Binder variants against beta-hydroxyacyl-ACP dehydratase

The target is beta-hydroxyacyl-ACP dehydratase from Pseudomonadota, an enzyme of bacterial fatty acid synthesis. The site lies mostly on its beta strands, where hydrophobic side chains sit beside charged ones.

Target sequence: MSETSSLQYPIQLSADDILGFLPHRPPMLFIRQATVLAADSFEGTAHWAADNPILAGHFPGCPIVPGAIILEAAAQLAGIGLLAGDPVTRNIEPGHVGMLGAVRKCSFKRPVLPGEDLRITLTCRRMAEKAVLASGTADVGGVEAAALEFMVVYAPESSLLEFISPDSLAKLFRK

The starting design is a 70-residue minibinder: SKYKEMTVKEVLEYVIKNFPEYKEEAEELLEKVKDGSIKDIELIVPEEGITEEDVEFLLAVILFEDLFNN

Predicted complex (target, then binder):
Amino acid sequence: MSETSSLQYPIQLSADDILGFLPHRPPMLFIRQATVLAADSFEGTAHWAADNPILAGHFPGCPIVPGAIILEAAAQLAGIGLLAGDPVTRNIEPGHVGMLGAVRKCSFKRPVLPGEDLRITLTCRRMAEKAVLASGTADVGGVEAAALEFMVVYAPESSLLEFISPDSLAKLFRK
Amino acid sequence: SKYKEMTVKEVLEYVIKNFPEYKEEAEELLEKVKDGSIKDIELIVPEEGITEEDVEFLLAVILFEDLFNN
């Protein structure tokens, strides 16, 4: 156990807490509720309203949450949980951005529909100072909808200046 | 208690020895560690040894280091 941790688990995160940990906003913010159970264990709920524009084209007249969007929701939960509850991630020097680095497993067992609450449960295994493997499942009412394994990586935001203007990039990490 | 640290160099040498299907990729990355293009960071691996499933993630971490963390 890290001697520098002062966090007391579980940590319940308010909606404002989630907004503080993620730059994502509607229609791409999917996590409504998150709990940090331990430095390496997170639970959260994702939800999609029927009028979410992401669903308009998938499929017209028959909205179903795309599997790629379920993966994105899980990645959002991992980002929230690591920043809120993992002392190693919290100690990464300022000016880093978290991103999805790799996906090993992404299997889907039932469709997820608008209006349903998708519960996501993740456990994490640190691979390096700036790389974490997240594994878990997602369920609707206790029925497994997805099994996921993916890696979160942290890179200096300066590495994005090749692609993104300084002014635009500053909006990502400040107010 | 089930994990230990290995450097990137040590992981790549282990992969070259033990995982023939990844040998060529690992050799290319090892040359980049030797010439300083990839930083020889610490990786966290199972104490009992690196599994084939771990190899893919460890190589992804090393490639990410090459791309973004000079």
């Amino acid at each position: 156990m890290s001697e520098t941790s002062s966090l007391q688990y579980p940590i319940q995160l308010s909606a404002d807490d989630i907004l503080g940990f993620l730059p994502h906003r509607p229609p791409m913010l999917f996590i409504r509720q998150a709990t940090v159970l331990a430095a390496d264990s997170f639970e959260g709920t994702a939800h999609w309203a029927a009028d979410n524009p992401i669903l308009a084209g998938h499929f017209p007249g028959c909205p179903i949450v795309p599997g790629a969007i379920i993966l994105e929701a899980a990645a959002q939960l991992a980002g929230i949980g690591l920043l809120a509850g993992d002392p190693v991630t919290r100690n990464i020097e300022p000016g880093h951005v978290g991103m999805l680095g790799a996906v090993r497993k992404c299997s889907f067992k039932r469709p997820v529909l608008p209006g349903e609450d998708l519960r996501i449960t993740l456990t994490c295994r640190r691979m390096a100072e700036k790389a974490v493997l997240a594994s878990g499942t997602a369920d609707v009412g206790g029925v497994e909808a997805a099994a996921l394994e993916f890696m979160v990586v942290y890179a200096p935001e300066s590495s994005l200046l090749e692609f993104i203007s300084p002014d635009s990039l500053a909006k990502l990490f400040r107010k | 208690s089930k994990y230990k640290e290995m450097t990137v160099k040590e992981v790549l040498e282990y992969v070259i020895k033990n995982f023939p299907e990844y040998k060529e990729e690992a050799e290319e990355l090892l040359e980049k560690v030797k010439d300083g293009s990839i930083k020889d960071i610490e990786l966290i691996v199972p104490e009992e040894g690196i599994t084939e499933e771990d190899v893919e993630f460890l190589l992804a971490v090393i490639l990410f280091e090459d791309l973004f963390n000079n």

Nothing here has been measured: every structure and every effect on binding is a model's prediction.

At the start, the binder's second strand pairs with the target's backbone at M127, and its third helix lies across the site from target R104 to A155. Each design mutates the running best and replaces it only if it ranks higher. Mutations always refer to the binder.

Problem. Suppose A60I were present in the third helix. Would the predicted binding be poorer?

Solution. No, about as good as before. Alanine only grazes target A102 and M151, while the larger isoleucine packs against both. The added contact brings no clear gain here, so the starting design remains the running best.

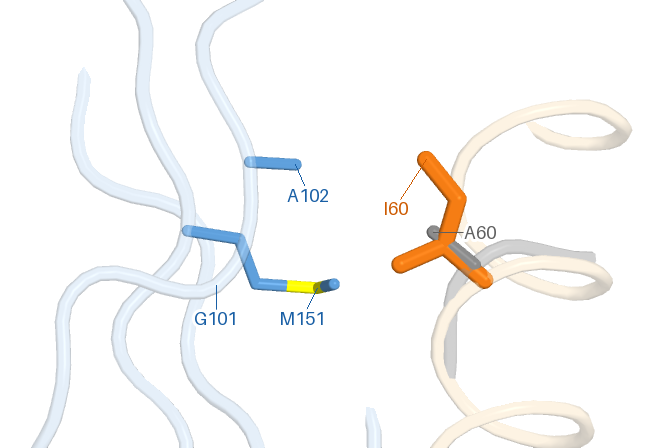
A60I beside target G101, A102 and M151, with the old side chain in gray, the new one in orange and target residues in blue. Throughout, dashed lines are the polar contacts of just the one model drawn; the text follows the consensus of the predictions, so the two can differ.

Problem. Does V61M, in the same helix, favour binding or disfavour it?

Solution. It is predicted to disfavour it. Valine rests against target A131 and M151, and the methionine design cannot be placed reliably. A longer side chain may not fit the space, though no new contacts are available to confirm this. V61 stays.

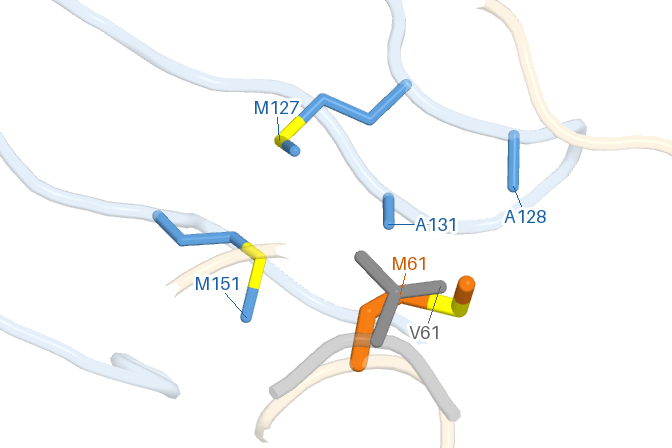
V61M with target M127, A128, A131 and M151.

Problem. Would I regret ordering E42D, in the second strand, together with D54E, in the third helix?

Solution. Not really; predicted binding is essentially unchanged. Either acid at position 42 only brushes target A128, and either acid at 54 forms a salt bridge with target R125. Binder F57 also gains contact with target E149. Both swaps preserve charge, which probably explains the tolerance, and neither is kept.

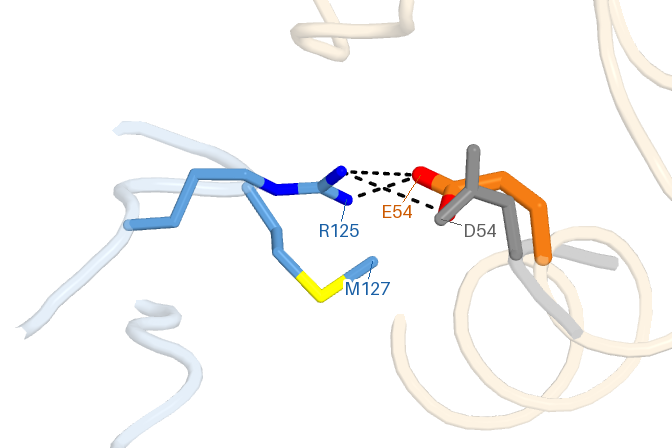
D54E with target R125 and M127.

Problem. If the loop mutation I41W were the only difference from the running best, would binding remain the same?

Solution. No, it is predicted to decrease. Isoleucine scarcely reaches target A128, and the tryptophan design has no dependable bound structure, so the contacts leave the loss unexplained. I41 stays.

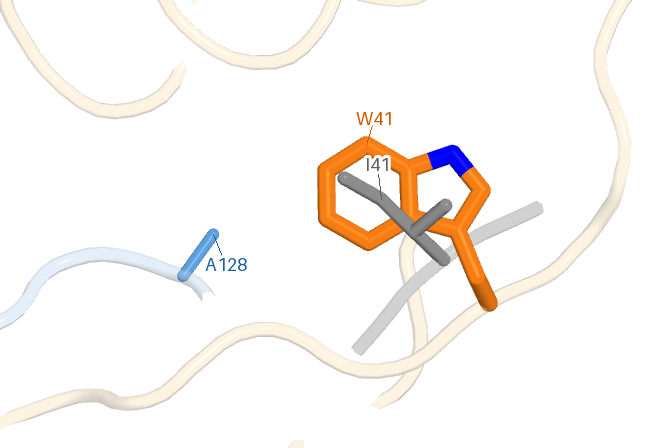
I41W with target A128.

Problem. In short, what is the expected effect of F57N, in the third helix, on binding?

Solution. It is expected to enhance binding. Phenylalanine lies against target R104, L133 and M151, whereas asparagine makes a hydrogen bond to R104. Binder E56 also gains a backbone hydrogen bond with R104, while binder E53 now sits near the like charge of target E149. The arginine's charged tip plausibly prefers a polar partner to a bulky ring. The F57N design becomes the running best.

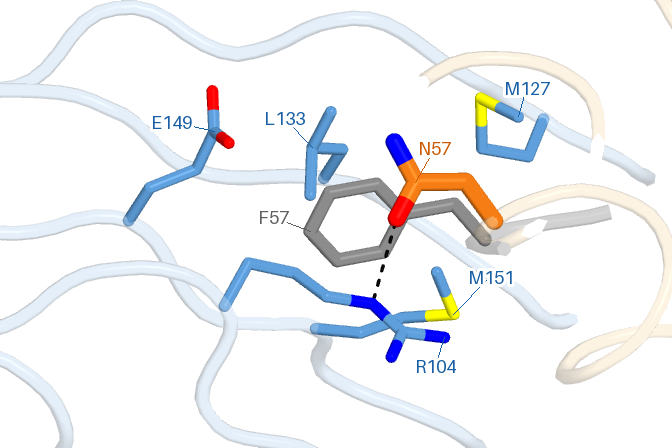
F57N with target R104, M127, L133, E149 and M151.

Problem. Suppose F68L were present at the end of the third helix. Would this be a poorer binder?

Solution. No, it is modelled as about equally good. Phenylalanine contacts target M99 and A155, and leucine keeps only A155. A smaller hydrophobic side chain seems adequate here, but it offers no advantage and F68 stays.

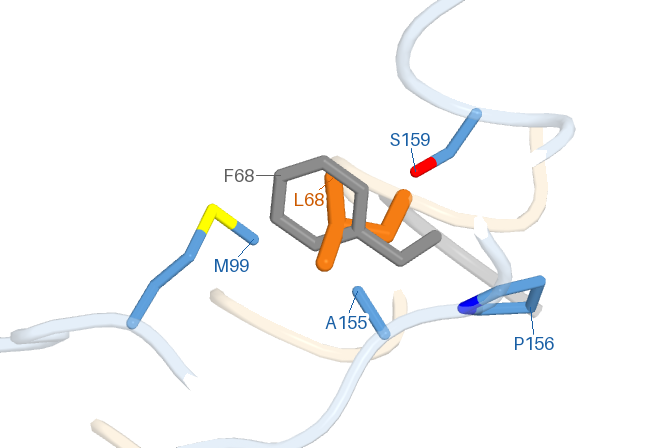
F68L with target M99, A155, P156 and S159.

Problem. Does E56G, in the third helix, favour binding or disfavour it?

Solution. Neither, it seems from the prediction. The backbone hydrogen bond with target R104 gives way to a glancing contact. That bond therefore appears dispensable, perhaps because binder N57 also engages the arginine. E56 stays.

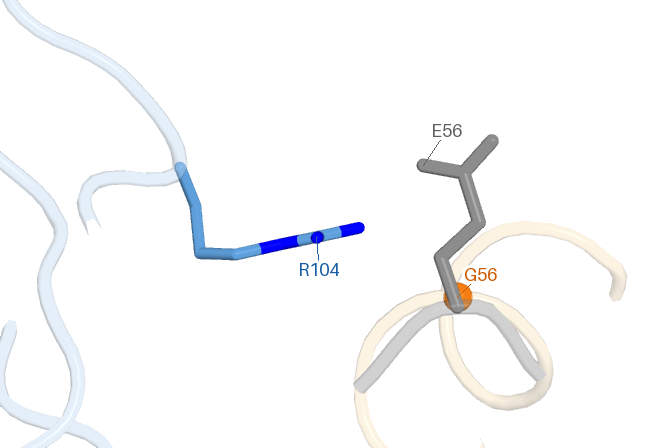
E56G with target R104.

Problem. Is the pairing of I44P, in the second strand, with A60E, in the third helix, something I'd regret ordering?

Solution. Probably; predicted binding gets far worse. Binder I44 packs against target R126 and M127 and shares a backbone hydrogen bond with M127, while binder A60 just reaches target R104. The mutant has no trustworthy placement. Proline lacks a backbone NH and tends to disrupt strand pairing, and glutamate may bring a charge too near hydrophobic surface. Either could be responsible, and both are dropped.

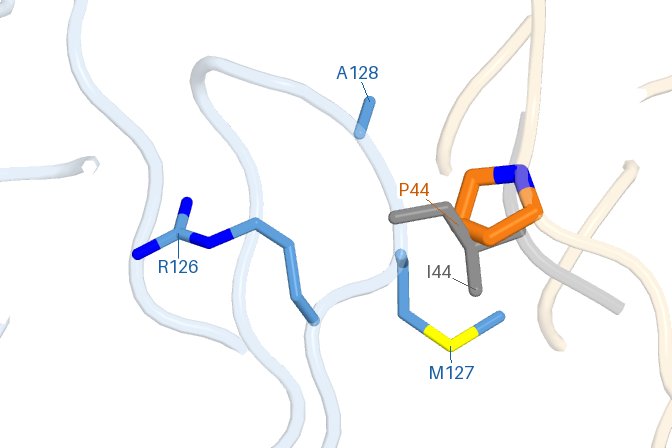
I44P with target R126, M127 and A128.

Problem. If P46D, in the second strand, were the only difference from the running best, would binding remain the same?

Solution. Yes, it is predicted to stay about the same. An aspartate might seem a natural partner for target R125, but like the proline it makes only marginal contact and forms no salt bridge. P46 stays.

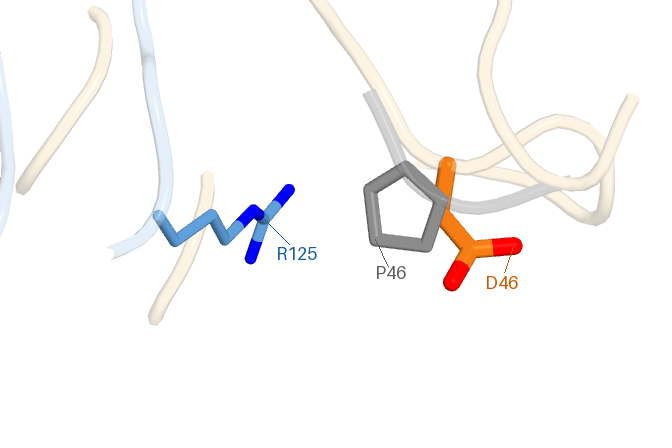
P46D with target R125.

Problem. For a brief report, what is the expected effect of E53K, in the third helix?

Solution. It is expected to have little or no effect. Glutamate forms a salt bridge with target K105 but lies near the negative target E149, and lysine bridges to E149 instead. With both charges on offer, the target apparently accommodates either sign here. E53 stays.

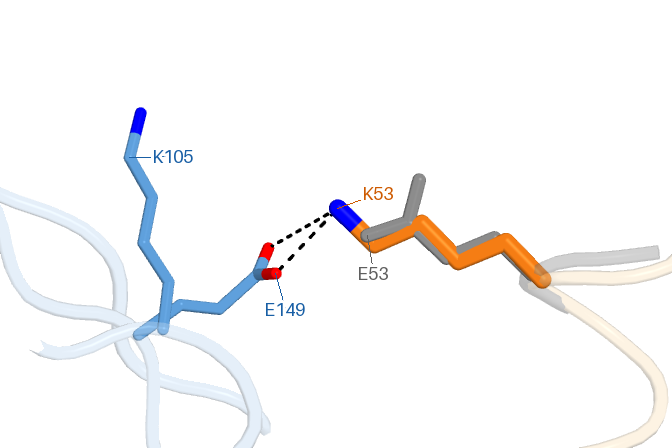
E53K with target K105 and E149.

Problem. Suppose I44Y were present in the second strand. Would the design bind more poorly?

Solution. No, its computed binding is about as good as before. Tyrosine preserves both the packing against target R126 and M127 and the backbone hydrogen bond with M127. Both residues suit a beta strand, which suggests that the pairing matters more than the exact side chain. I44 stays.

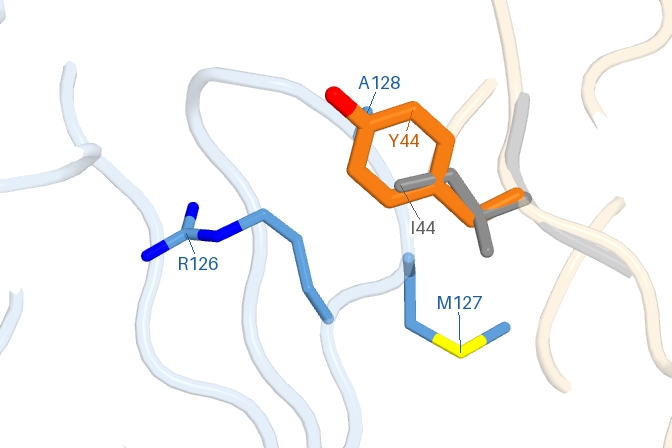
I44Y with target R126, M127 and A128.

Problem. Do P46I, in the second strand, and D54A, in the third helix, together favour binding or disfavour it?

Solution. They are predicted to disfavour it strongly. In the running best, binder P46 skims target R125 and binder D54 forms a salt bridge with it. How the mutant sits on the target is uncertain, but alanine cannot make that bridge. Its loss is a likely cause, although P46I may contribute. Neither is kept.

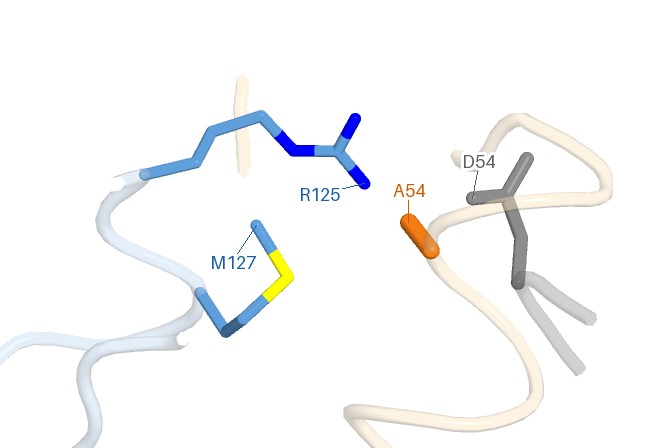
D54A with target R125 and M127.

Problem. Would I regret ordering L58F, in the third helix, with N69D, in the loop after it?

Solution. No, the pair improves predicted binding. Phenylalanine packs against target M127, as leucine does, while position 69 goes from packing against target P156 to hardly meeting it. Aromatic rings often sit well against methionine, and the added negative charge may suit a site rich in basic residues, but the two effects cannot be separated. Both mutations join F57N in the running best.

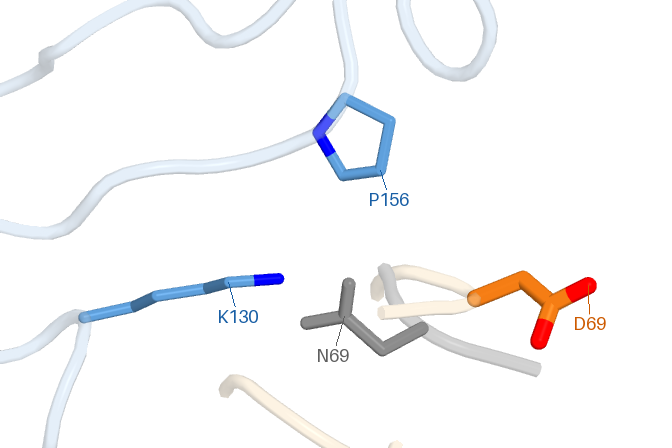
N69D with target K130 and P156.

Problem. If A60I were the only difference from this running best, would binding remain the same?

Solution. No, it is predicted to increase. Alanine lightly touches target R104 and M151, whereas isoleucine packs against both and against target A102. The same mutation is neutral in the starting design, where it does not pack against R104. The intervening mutations may have changed how the helix meets that arginine, making the extra bulk useful. A60I is carried forward.

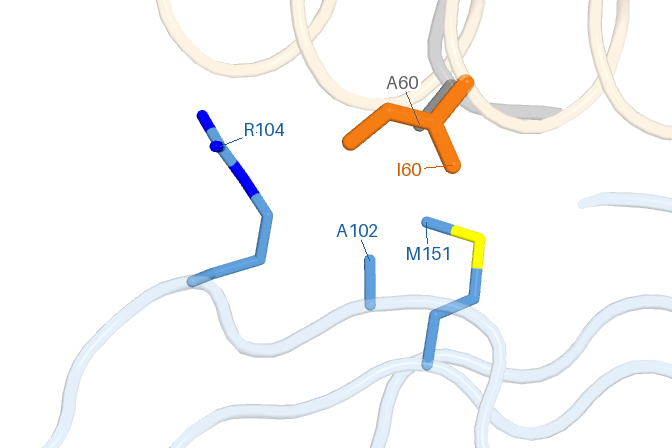
A60I with target A102, R104 and M151.

Problem. Briefly, what is the expected effect of E53W and F68M, at opposite ends of the third helix?

Solution. They are expected to diminish binding. Tryptophan gives up the salt bridge with target K105, packs against target R104 and E149, and makes a hydrogen bond to E149. Methionine keeps target M99 and A155 but loses S159. The new contacts apparently fail to offset the losses, though neither mutation can be blamed alone. Both are dropped.

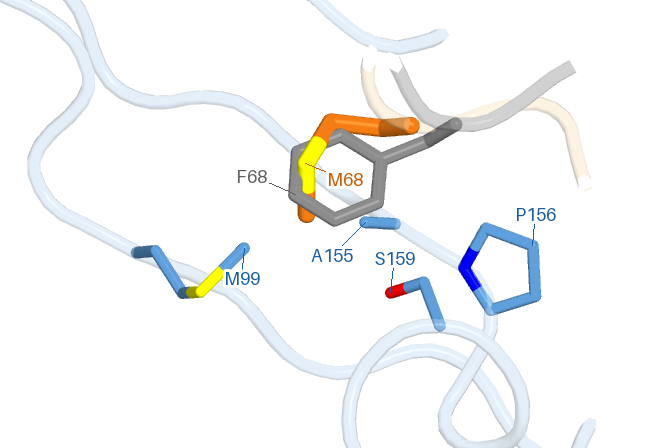
F68M with target M99, A155, P156 and S159.

Problem. Suppose V61W were present in the middle of the third helix. Would this become a poorer binder?

Solution. Yes, it is predicted to be a far poorer one. Valine nestles among target M127, A131 and M151. Tryptophan keeps A131 but loses both methionines, reaching target A128, K130 and V153 instead. Together with V61M, this suggests a space suited to a compact side chain. V61 stays.

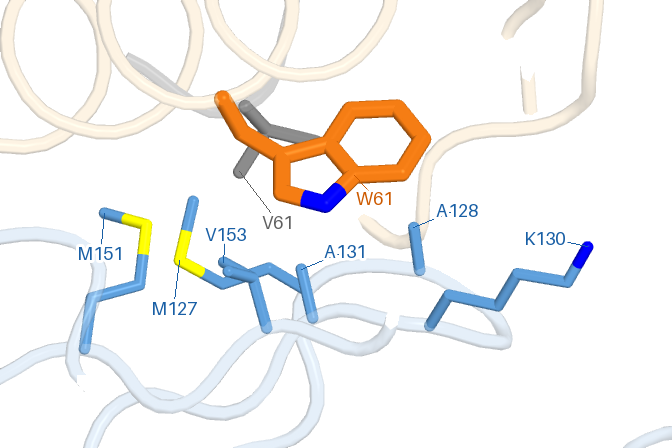
V61W with target M127, A128, K130, A131, M151 and V153.

The best design overall carries F57N, L58F, A60I and N69D. It ranks far above the start in predicted binding, and its interface is modelled with confidence.

Final sequence: SKYKEMTVKEVLEYVIKNFPEYKEEAEELLEKVKDGSIKDIELIVPEEGITEEDVENFLIVILFEDLFDN

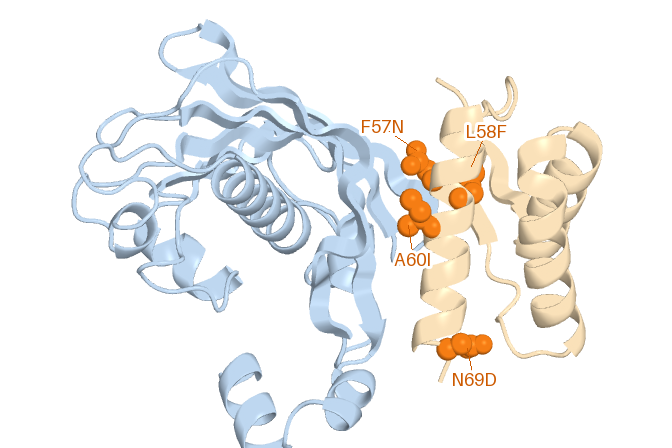
The whole final complex, with the target in pale blue, the binder in pale orange and the side chains that differ from the start as orange spheres.

The predictions favour a binder that pairs a strand with the target and lays a largely hydrophobic helix face beside it. Binder position 44 needs a strand-friendly residue, such as isoleucine or tyrosine, that keeps the backbone bond to target M127. On the helix, F58, I60 and a compact V61 cover target A102, M127, A131 and M151. Binder F64 and F68 extend the contact toward target M99 and A155, with leucine also tolerated at 68.

Around this core, the predictions favour polar partners for the target's arginines: an acid at binder position 54 for R125, and asparagine over phenylalanine at 57 for R104. Binder positions 42, 46, 53 and 56 each tolerate at least one substitution. The predictions argue against larger side chains at 61 and tryptophan at 41. Less certainly, because these appear only in pairs, they also argue against I44P with A60E, P46I with D54A, and E53W with F68M.